# Reading a nanobody interface on a GyrI-like protein

The target is a GyrI-like small molecule binding domain-containing protein from Chitinophagaceae: MNYKRIPYAKFLILPLIITISACNNAGDIKTNGKIKSDTVVKTAIKREEPAITKKAPVINITDTISIKQIVLCIKDSAKTSDRIANKLGQIYGVKLAAIIKKNKLKITGVPMAWYKSQKAPFFFEAGLPIDKKPARLPSGTSIKQIGQDSVVVAHFYGPYDLTGQAYTALQDWMKDHKKKAIQPPYEVYVDDPMDKNGKLKDPYKVRTDIIFTWR

The starting binder is a nanobody: QVQLQESGGGLVQTGGSLRLSCKASGRDSGIYAMAWSRQAPGKQREFVASIRWIDGKAYYSGSVKGRFTVSRDNAKETVYLQMNDLKPEDSAVYYCAAVGFLSAYSGSGEYNYWGRGTQVTVSS

Co-folded model of the target and the binder:
């Protein structure tokens, strides 16, 4: 199975996060950010610039065997890549949280997402690891039992919008080692982006794992 | 788009209590965390408390720990701040903030959405 669709995943991740804060009630904060210069002739050139204006992410590639997990998932879709983030947040923070509580399950790991579609409309599954398989599958959910598969993992440290570089590195690794992916890639949001004081961390200290399964 | 609406501010005597609420509205907010910050006249805005949405883990600044409690109602997309044993130095405009799921991983260090604030005044 080839992962030529990975480019779409990179596109998916394209910074919807261009929260350019332009939306601002932030108008207030303008005072803050404004000192940031406009010496750049075209500020707009800007934020989508090549990695030269952002520090390069740290990407460590490791091949290993995946760990067994039972993952409770909800499938969803989005018309645009920027809507994926909103839907992930709703799935993890509202839908799965409620289902897990109602069914007396425990969350045993960090959020995970599988990306099945590389172009609009985008199809994905968002999941949380749980302690046990429920006796009856909760409505609107599915169970993934994963683990004991050969995987190649990119340990990614950097702003999420740079994750395309990790997908490229994984594709190159697969090609160089003559491996074929057998499933869509998935992401594991390993590190909590909040520090012990509840402040958002430097993204270059926040780990996301991107995982290709091969045979 | 997410809109944040604070309520519950007011005038209270030293030692008293207030409960603030902040409701997130709009389609598919996708919240990762919500927070309370405050700003007194002539001072910079400071962190008060935050809560992670998925599991309700709460964080507090040292100045309010033990006196303030943050909580949330996932279904109502509402965060609360219970403020007990209020002191004059707690007087400020209290702002609600929220950050979306992938935005928290993108590393602006900033919450994406901010409310207009609610005034809390603690009289001697």
């Amino acid at each position: 199975m080839n992962y030529k669709r990975i480019p779409y995943a990179k596109f998916l991740i394209l910074p919807l996060i261009i929260t350019i804060s332009a939306c601002n009630n932030a108008g207030d904060i303008k005072t803050n950010g404004k000192i940031k210069s406009d010496t750049v002739v075209k500020t707009a050139i800007k934020r989508e610039e090549p990695a030269i204006t952002k520090k390069a992410p740290v990407i460590n590639i490791t091949d290993t065997i995946s760990i067994k997990q039972i993952v409770l998932c909800i499938k969803d879709s989005a018309k645009t890549s920027d809507r994926i983030a909103n839907k992930l947040g709703q799935i993890y923070g509202v839908k799965l949280a409620a289902i897990i509580k109602k069914n007396k399950l425990k969350i045993t790991g960090v959020p995970m997402a599988w990306y099945k579609s590389q172009k609009a409309p985008f199809f994905f599954e968002a999941g949380l690891p749980i302690d046990k398989k429920p006796a009856r599958l909760p409505s609107g959910t599915s169970i993934k039992q994963i683990g004991q598969d050969s995987v190649v993992v990119a340990h990614f440290y950097g702003p999420y919008d740079l994750t395309g570089q990790a997908y490229t590195a994984l594709q190159d690794w697969m090609k160089d080692h003559k491996k074929k992916a057998i499933q869509p890639p998935y992401e594991v949001y390993v590190d909590d982006p909040m520090d012990k004081n509840g402040k958002l961390k430097d993204p270059y200290k926040v780990r996301t794992d991107i995982i290709f399964t091969w045979r | 788009q997410v809109q944040l609406q604070e309520s519950g501010g007011g005038l209270v005597q030293t030692g008293g209590s207030l409960r603030l609420s902040c409701k997130a509205s709009g389609r598919d907010s996708g919240i990762y965390a919500m927070a309370w910050s405050r700003q007194a006249p002539g001072k910079q805005r400071e962190f008060v408390a935050s809560i992670r949405w998925i599991d309700g883990k709460a964080y507090y600044s040292g100045s309010v720990k033990g006196r303030f409690t943050v909580s949330r109602d996932n279904a109502k997309e509402t965060v609360y701040l219970q403020m007990n044993d209020l002191k004059p130095e707690d007087s400020a405009v209290y702002y609600c903030a929220a950050v979306g799921f992938l935005s928290a991983y993108s590393g602006s260090g900033e919450y994406n959405y901010w409310g207009r604030g609610t005034q809390v005044t603690v009289s001697s």

Residues are numbered sequentially along each chain, without an antibody numbering scheme. All structures and outcomes here are model predictions, untested by experiment.

On the target, the site spans a helical stretch from Arg83 to Ala97, a patch around Tyr160 and Tyr189, and a long loop from Asp191 to Val206. The nanobody's CDR3 lies against the helix, the patch and the loop, while CDR1 and CDR2 each reach both helix and loop. Each mutant is built from the running best, initially the starting design, and compared with it.

## 1. Position 27 in CDR1

The first mutant has lysine in place of Arg27, which only grazes the target's Arg83.

It ranks about the same and is not kept. The pose shifts, and lysine brushes the target's Arg83 and Asn86. Either positive side chain seems acceptable at this edge.

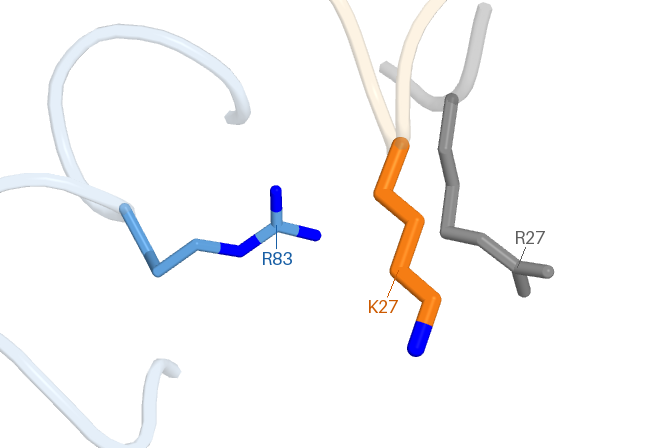
Lysine in place of Arg27 near the target's Arg83, with the old side chain gray, the new one orange and target residues blue. Dashes in these pictures mark polar contacts in a single prediction; the text goes by what most predictions agree on, which may be fewer bonds.

## 2. Position 106 in CDR3

Isoleucine goes in place of Ser106, a small residue in light contact with the target's Pro159, Tyr160, Asp161 and Pro203.

This mutant scores far below the running best. Isoleucine packs against the target's Tyr160, but the pose moves, suggesting that a branched side chain cannot fit without displacing the binder.

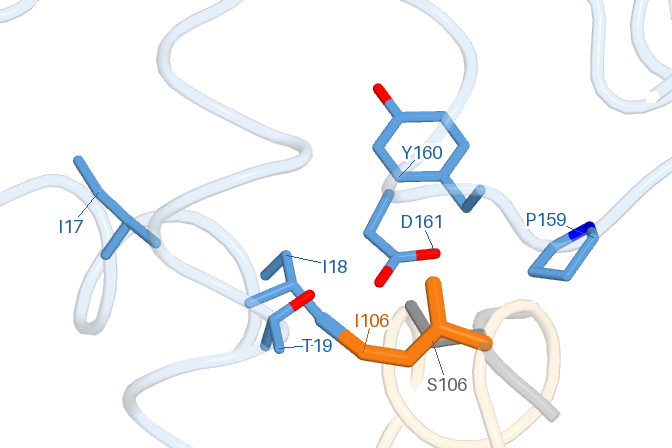
Isoleucine in place of Ser106, with target residues including Pro159, Tyr160 and Asp161.

## 3. Position 27 in CDR1

Next comes leucine in place of Arg27, the residue skimming the target's Arg83.

The mutant ranks worse. Leucine finds no stable contact, and in the shifted pose the binder's Ser29 loses its hydrogen bond to the target's Gln90, while Phe101 and Leu102 leave the target's Leu88. Since lysine is tolerated, this position may prefer a long, charged side chain.

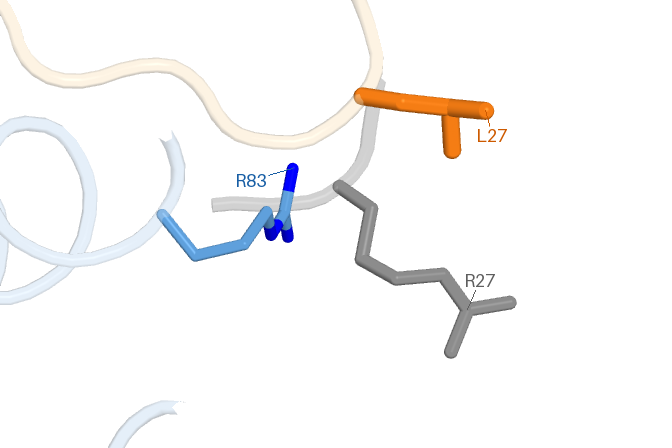
Leucine in place of Arg27, shown with the target's Arg83.

## 4. Position 59 in CDR2

Here the mutation is glutamine in place of Tyr59, whose ring rests on Met194, Lys196, Asn197 and Gly198 in the target's long loop.

It ranks better and becomes the running best. Glutamine keeps the Lys196 contact and hydrogen-bonds to the target backbone at Asp195, Asn197 and Gly198. The pose adjusts, bringing the binder's Phe47 against Gly198. A flexible amide probably suits this exposed backbone better than a ring does.

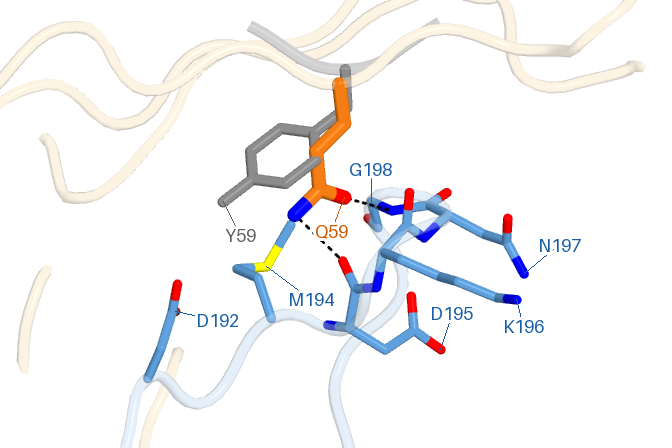
Glutamine in place of Tyr59 beside the target's Asp192 and Met194 through Gly198.

## 5. Position 111 in CDR3

This mutant carries asparagine in place of Tyr111, which lies against the target's Met194 and hydrogen-bonds to the backbone of Gly198.

It scores below the running best. Asparagine makes no lasting contact, probably because it is too short. As the pose shifts, the binder's Tyr105 gains a hydrogen bond to the target's Asp191 backbone, but Arg52 stops packing against the target's Asp192.

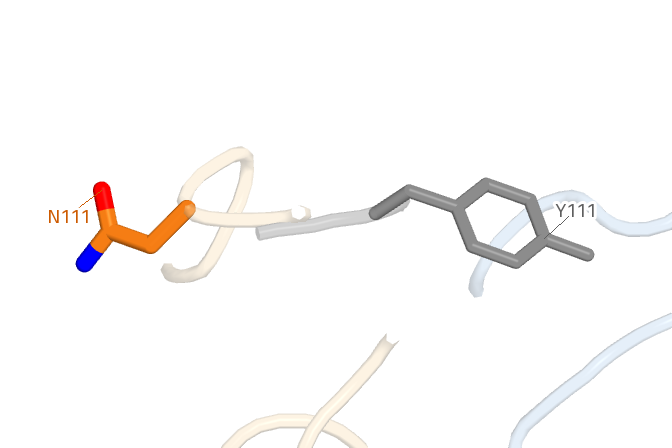
Asparagine in place of Tyr111, with the old binder overlaid on the new pose.

## 6. Position 28 in CDR1

Histidine goes in place of Asp28, which forms a salt bridge with the target's Arg83.

The result ranks worse. Histidine settles against the target's Asn86 instead. The binder also loses Ser29's hydrogen bond to the target's Gln90 and Arg52's packing on the target's Asp192, so the cost may come from a bulky ring unsettling other contacts.

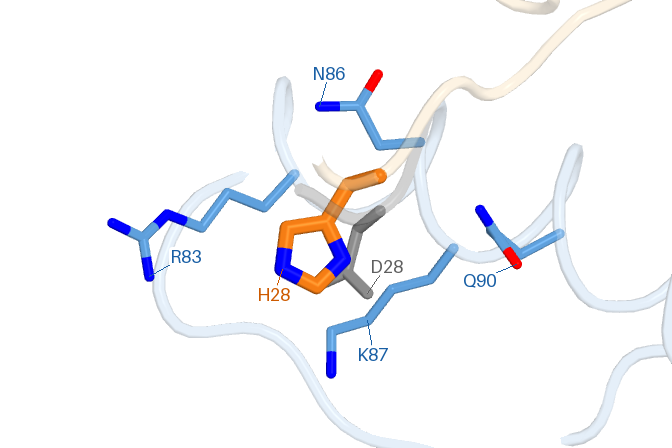
Histidine in place of Asp28 near the target's Arg83, Asn86, Lys87 and Gln90.

## 7. Positions 101 and 106 in CDR3

Two mutations arrive together: tyrosine in place of Phe101 and glutamate in place of Ser106. Phe101 nestles among the target's Leu88, Tyr92, Pro111 and Tyr189, while Ser106 lightly touches the area around the target's Asp161.

The pair ranks far worse. Tyr101 contacts only the target's Gly89 and Tyr92, and the neighboring Leu102 loses the target's Leu88, Tyr160 and Tyr189. Glu106 presses its negative charge against the target's Asp161. A hydroxyl in a hydrophobic patch and charge repulsion are both plausible causes, and this mutant cannot separate them.

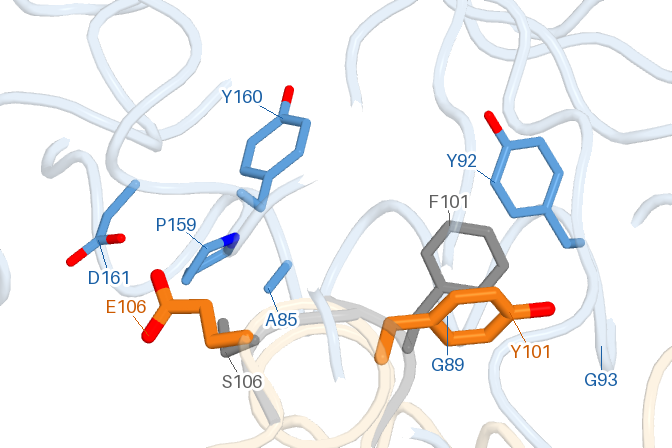
Tyrosine in place of Phe101 and glutamate in place of Ser106, with target residues including Gly89, Tyr92 and Asp161.

## 8. Positions 33 and 53 in CDR1 and CDR2

This mutant combines tyrosine in place of Ala33 with alanine in place of Trp53. In the running best, Ala33 has no consistent target contact, and Trp53 lies on the target's Gly93.

It scores above the running best, and both mutations carry forward. Tyr33 packs against the target's Asp192 and Met194 and hydrogen-bonds to Asp192, while Ala53 only grazes Gly93. The binder's Tyr32 gives up its contacts with Asp192 and Met194, and Arg52 its packing on Asp192. Tyr33 may be better placed to hold this loop, though the gain belongs to the pair.

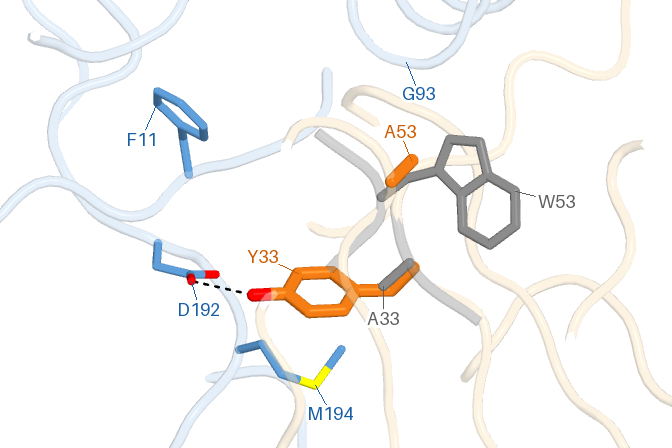
Tyrosine in place of Ala33 and alanine in place of Trp53, with target residues including Gly93, Asp192 and Met194.

## 9. Position 52 in CDR2

Lysine goes in place of Arg52, the salt-bridge partner of the target's Asp192.

The mutant ranks worse. Lysine forms the same salt bridge, so the contacts do not explain the drop. Arginine's broad, flat charged group may engage the carboxylate more favorably.

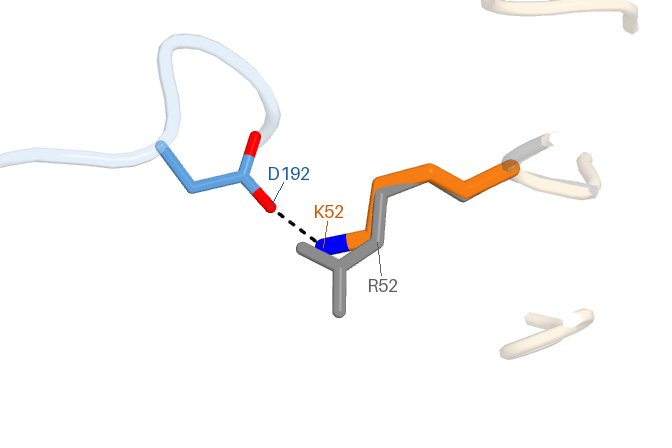
Lysine in place of Arg52 at the target's Asp192, with the old binder overlaid on the new pose.

## 10. Position 50 in CDR2

The mutation is glutamine in place of Ser50, which just reaches the target's Gly198.

This one ranks better and takes over as the running best. Glutamine packs against the target's Met194 and hydrogen-bonds to the Asp195 backbone. In CDR3, Tyr111 loses its hydrogen bond to the target's Gly198, but Ser106 and Gly109 gain bonds to the target backbone at Tyr160 and Leu200, respectively, and Glu110 forms a salt bridge with the target's Lys199. The longer side chain probably fills a gap and helps seat the target's loop against CDR3.

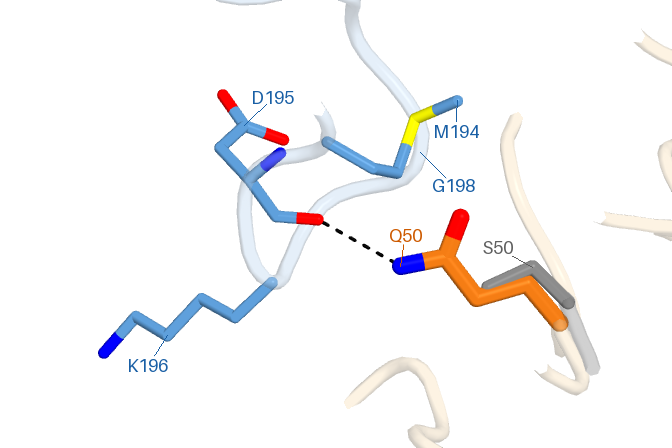
Glutamine in place of Ser50 beside the target's Met194, Asp195, Lys196 and Gly198.

## 11. Positions 59 and 105 in CDR2 and CDR3

Here tyrosine goes in place of Gln59, and phenylalanine in place of Tyr105. Gln59 now simply rests on the target's Lys196. Tyr105 lies against the target's Tyr189, Pro193 and Val206 and makes a backbone-to-backbone hydrogen bond with Tyr160.

The mutant falls far below the running best. Both new residues keep those contacts, yet the binder's Gly109 and Glu110 lose their links to the target's Leu200 and Lys199. Tyrosine at 59 has already ranked below glutamine, but the missing hydroxyl at 105 could also matter.

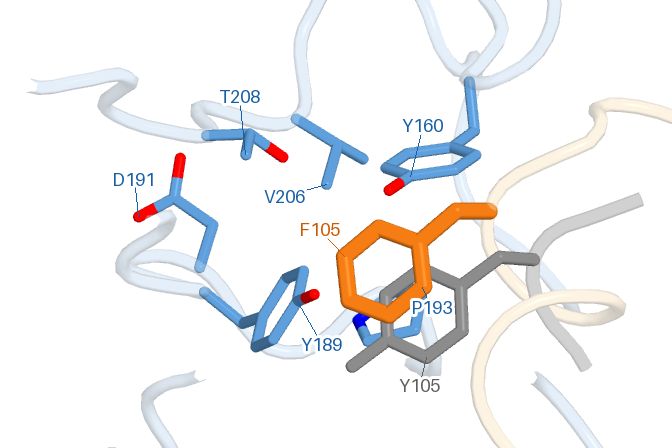
Phenylalanine in place of Tyr105, with target residues including Tyr160, Tyr189, Pro193 and Val206.

## 12. Position 104 in CDR3

Next is leucine in place of Ala104, which sits against the target's Pro193.

It ranks far worse. Leucine extends its contacts to the target's Met194 and Leu200, and the binder's Ala53 and Tyr105 gain contacts too. However, Tyr32 leaves the target's Pro193, and Ser106 and Gly109 lose their hydrogen bonds to the target backbone. The extra bulk probably wedges apart surfaces that fit closely around alanine.

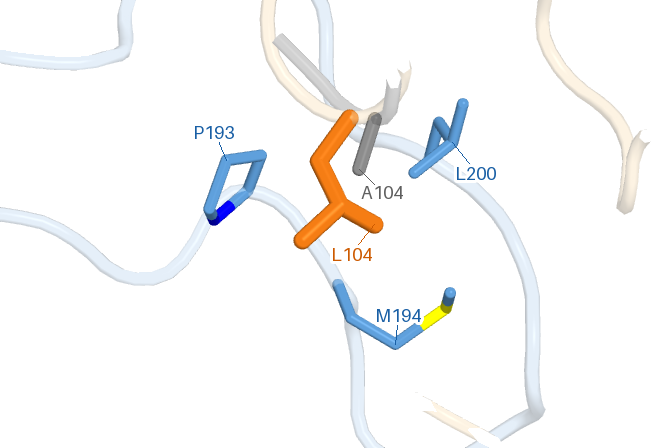
Leucine in place of Ala104 near the target's Pro193, Met194 and Leu200, with the old binder overlaid on the new pose.

## 13. Position 109 in CDR3

Tryptophan goes in place of Gly109, whose backbone hydrogen-bonds to that of the target's Leu200.

The mutant scores far below the running best. Tryptophan merely brushes the target's Glu49, and the Leu200 bond disappears. So do the binder's links from Gln50, Ser106 and Glu110 to the target's Met194, Tyr160 and Lys199, respectively. Glycine's size and flexibility likely allow a close approach that tryptophan prevents.

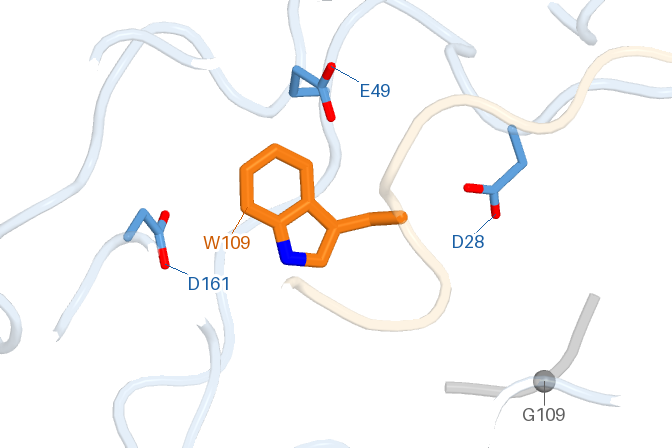
Tryptophan in place of Gly109 with the target's Asp28, Glu49 and Asp161, the old binder overlaid on the new pose.

## 14. Position 28 in CDR1

This mutant has asparagine in place of Asp28, the residue paired with the target's Arg83.

The ranking hardly changes, and Asp28 stays. Asparagine holds no steady contact. The binder's Tyr32 gains packing on the target's Asp192, while Glu77 loses its hydrogen bond to the target's Gln90. The Arg83 salt bridge therefore looks dispensable, which suggests that histidine's earlier drop owes more to shape than to lost charge.

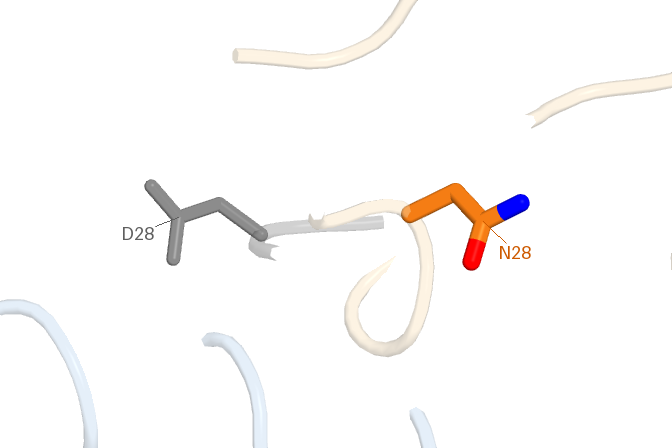
Asparagine in place of Asp28, with the old binder overlaid on the new pose.

## 15. Positions 33 and 52 in CDR1 and CDR2

Tryptophan goes in place of both Tyr33 and Arg52. These engage the target's Asp192 through a hydrogen bond and a salt bridge, respectively, and Tyr33 also touches the target's Met194.

The pair ranks far worse. No reliable pose emerges, so the new contacts are unknown. Replacing both partners of Asp192 with large rings may crowd the site and leave its charge unmatched, but neither mutation can be singled out.

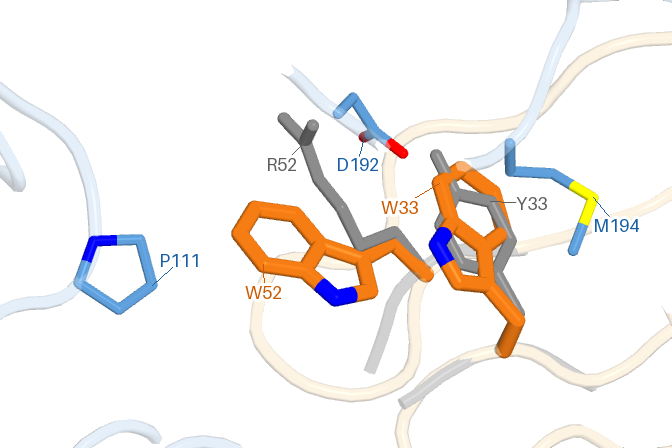
Tryptophan in place of Tyr33 and Arg52, overlaid on the earlier design's pose with the target's Pro111, Asp192 and Met194.

## 16. Position 106 in CDR3

Phenylalanine goes in place of Ser106, which now hydrogen-bonds to the backbone of the target's Tyr160.

This mutant scores far below the running best. The ring packs against the target's Tyr160, Tyr189 and Thr208, but the serine's bond is gone, as are the links from the binder's Gly109 and Glu110 to the long loop. As with isoleucine, added bulk seems to disturb how CDR3 sits.

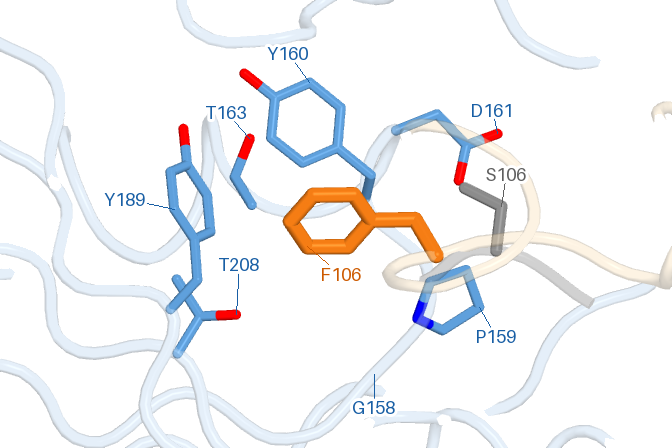
Phenylalanine in place of Ser106, with target residues including Tyr160, Tyr189 and Thr208.

## 17. Positions 107 and 111 in CDR3

This mutant pairs alanine in place of Gly107 with glutamate in place of Tyr111. Gly107 skims the target's Leu200, Lys201 and Pro203, while Tyr111 lies on the target's Met194 and Gly198.

It ranks far worse. The pose shifts, leaving Ala107 against the target's Pro159 and Glu111 without a stable partner. The binder's Gln50, Glu77 and Ser106 also lose contacts. Losing the ring at 111 probably contributes, given the asparagine result, though alanine may also restrict CDR3.

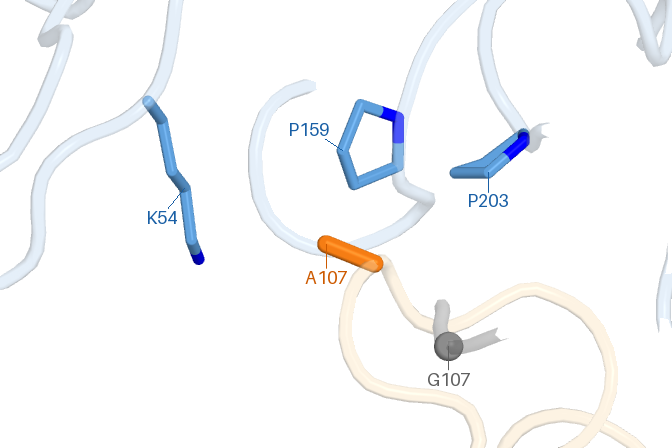
Alanine in place of Gly107 with the target's Lys54, Pro159 and Pro203, the old binder overlaid on the new pose.

## What this target wants from a binder

The best design overall is mutant 10: QVQLQESGGGLVQTGGSLRLSCKASGRDSGIYYMAWSRQAPGKQREFVAQIRAIDGKAQYSGSVKGRFTVSRDNAKETVYLQMNDLKPEDSAVYYCAAVGFLSAYSGSGEYNYWGRGTQVTVSS

It carries Tyr33, Gln50, Ala53 and Gln59, ranks far better than the start, and has a confidently predicted interface.

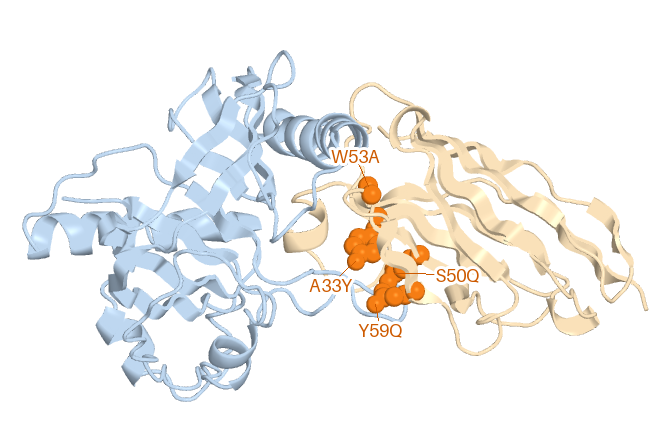
The final complex, with the target pale blue, the binder pale orange and side chains that differ from the start as orange spheres.

Against the target's long loop, the predictions favor side chains that combine packing with polar contacts. On the binder, that means glutamine at 50 and 59, arginine over lysine at 52, and tyrosine at 111. Tyr33 joins Arg52 at the target's Asp192, although its benefit is seen only together with Ala53.

The modelled hydrophobic contact rests on the binder's Phe101, Leu102 and Tyr105, which cover the target's Leu88, Tyr92, Tyr189 and their neighbors. Around them, the predictions favor small residues: Ala104, Ser106, Gly109 and possibly Gly107. These appear to let CDR3 reach the target backbone and bring Glu110 to the target's Lys199. The CDR1 edge is more forgiving, accepting lysine at 27 or asparagine at 28, though leucine and histidine, respectively, rank worse.

The predictions disfavor bulk in the tight parts of CDR3, even when it adds packing. They also suggest avoiding a negative charge beside the target's Asp161 and keeping polar partners for its Asp192.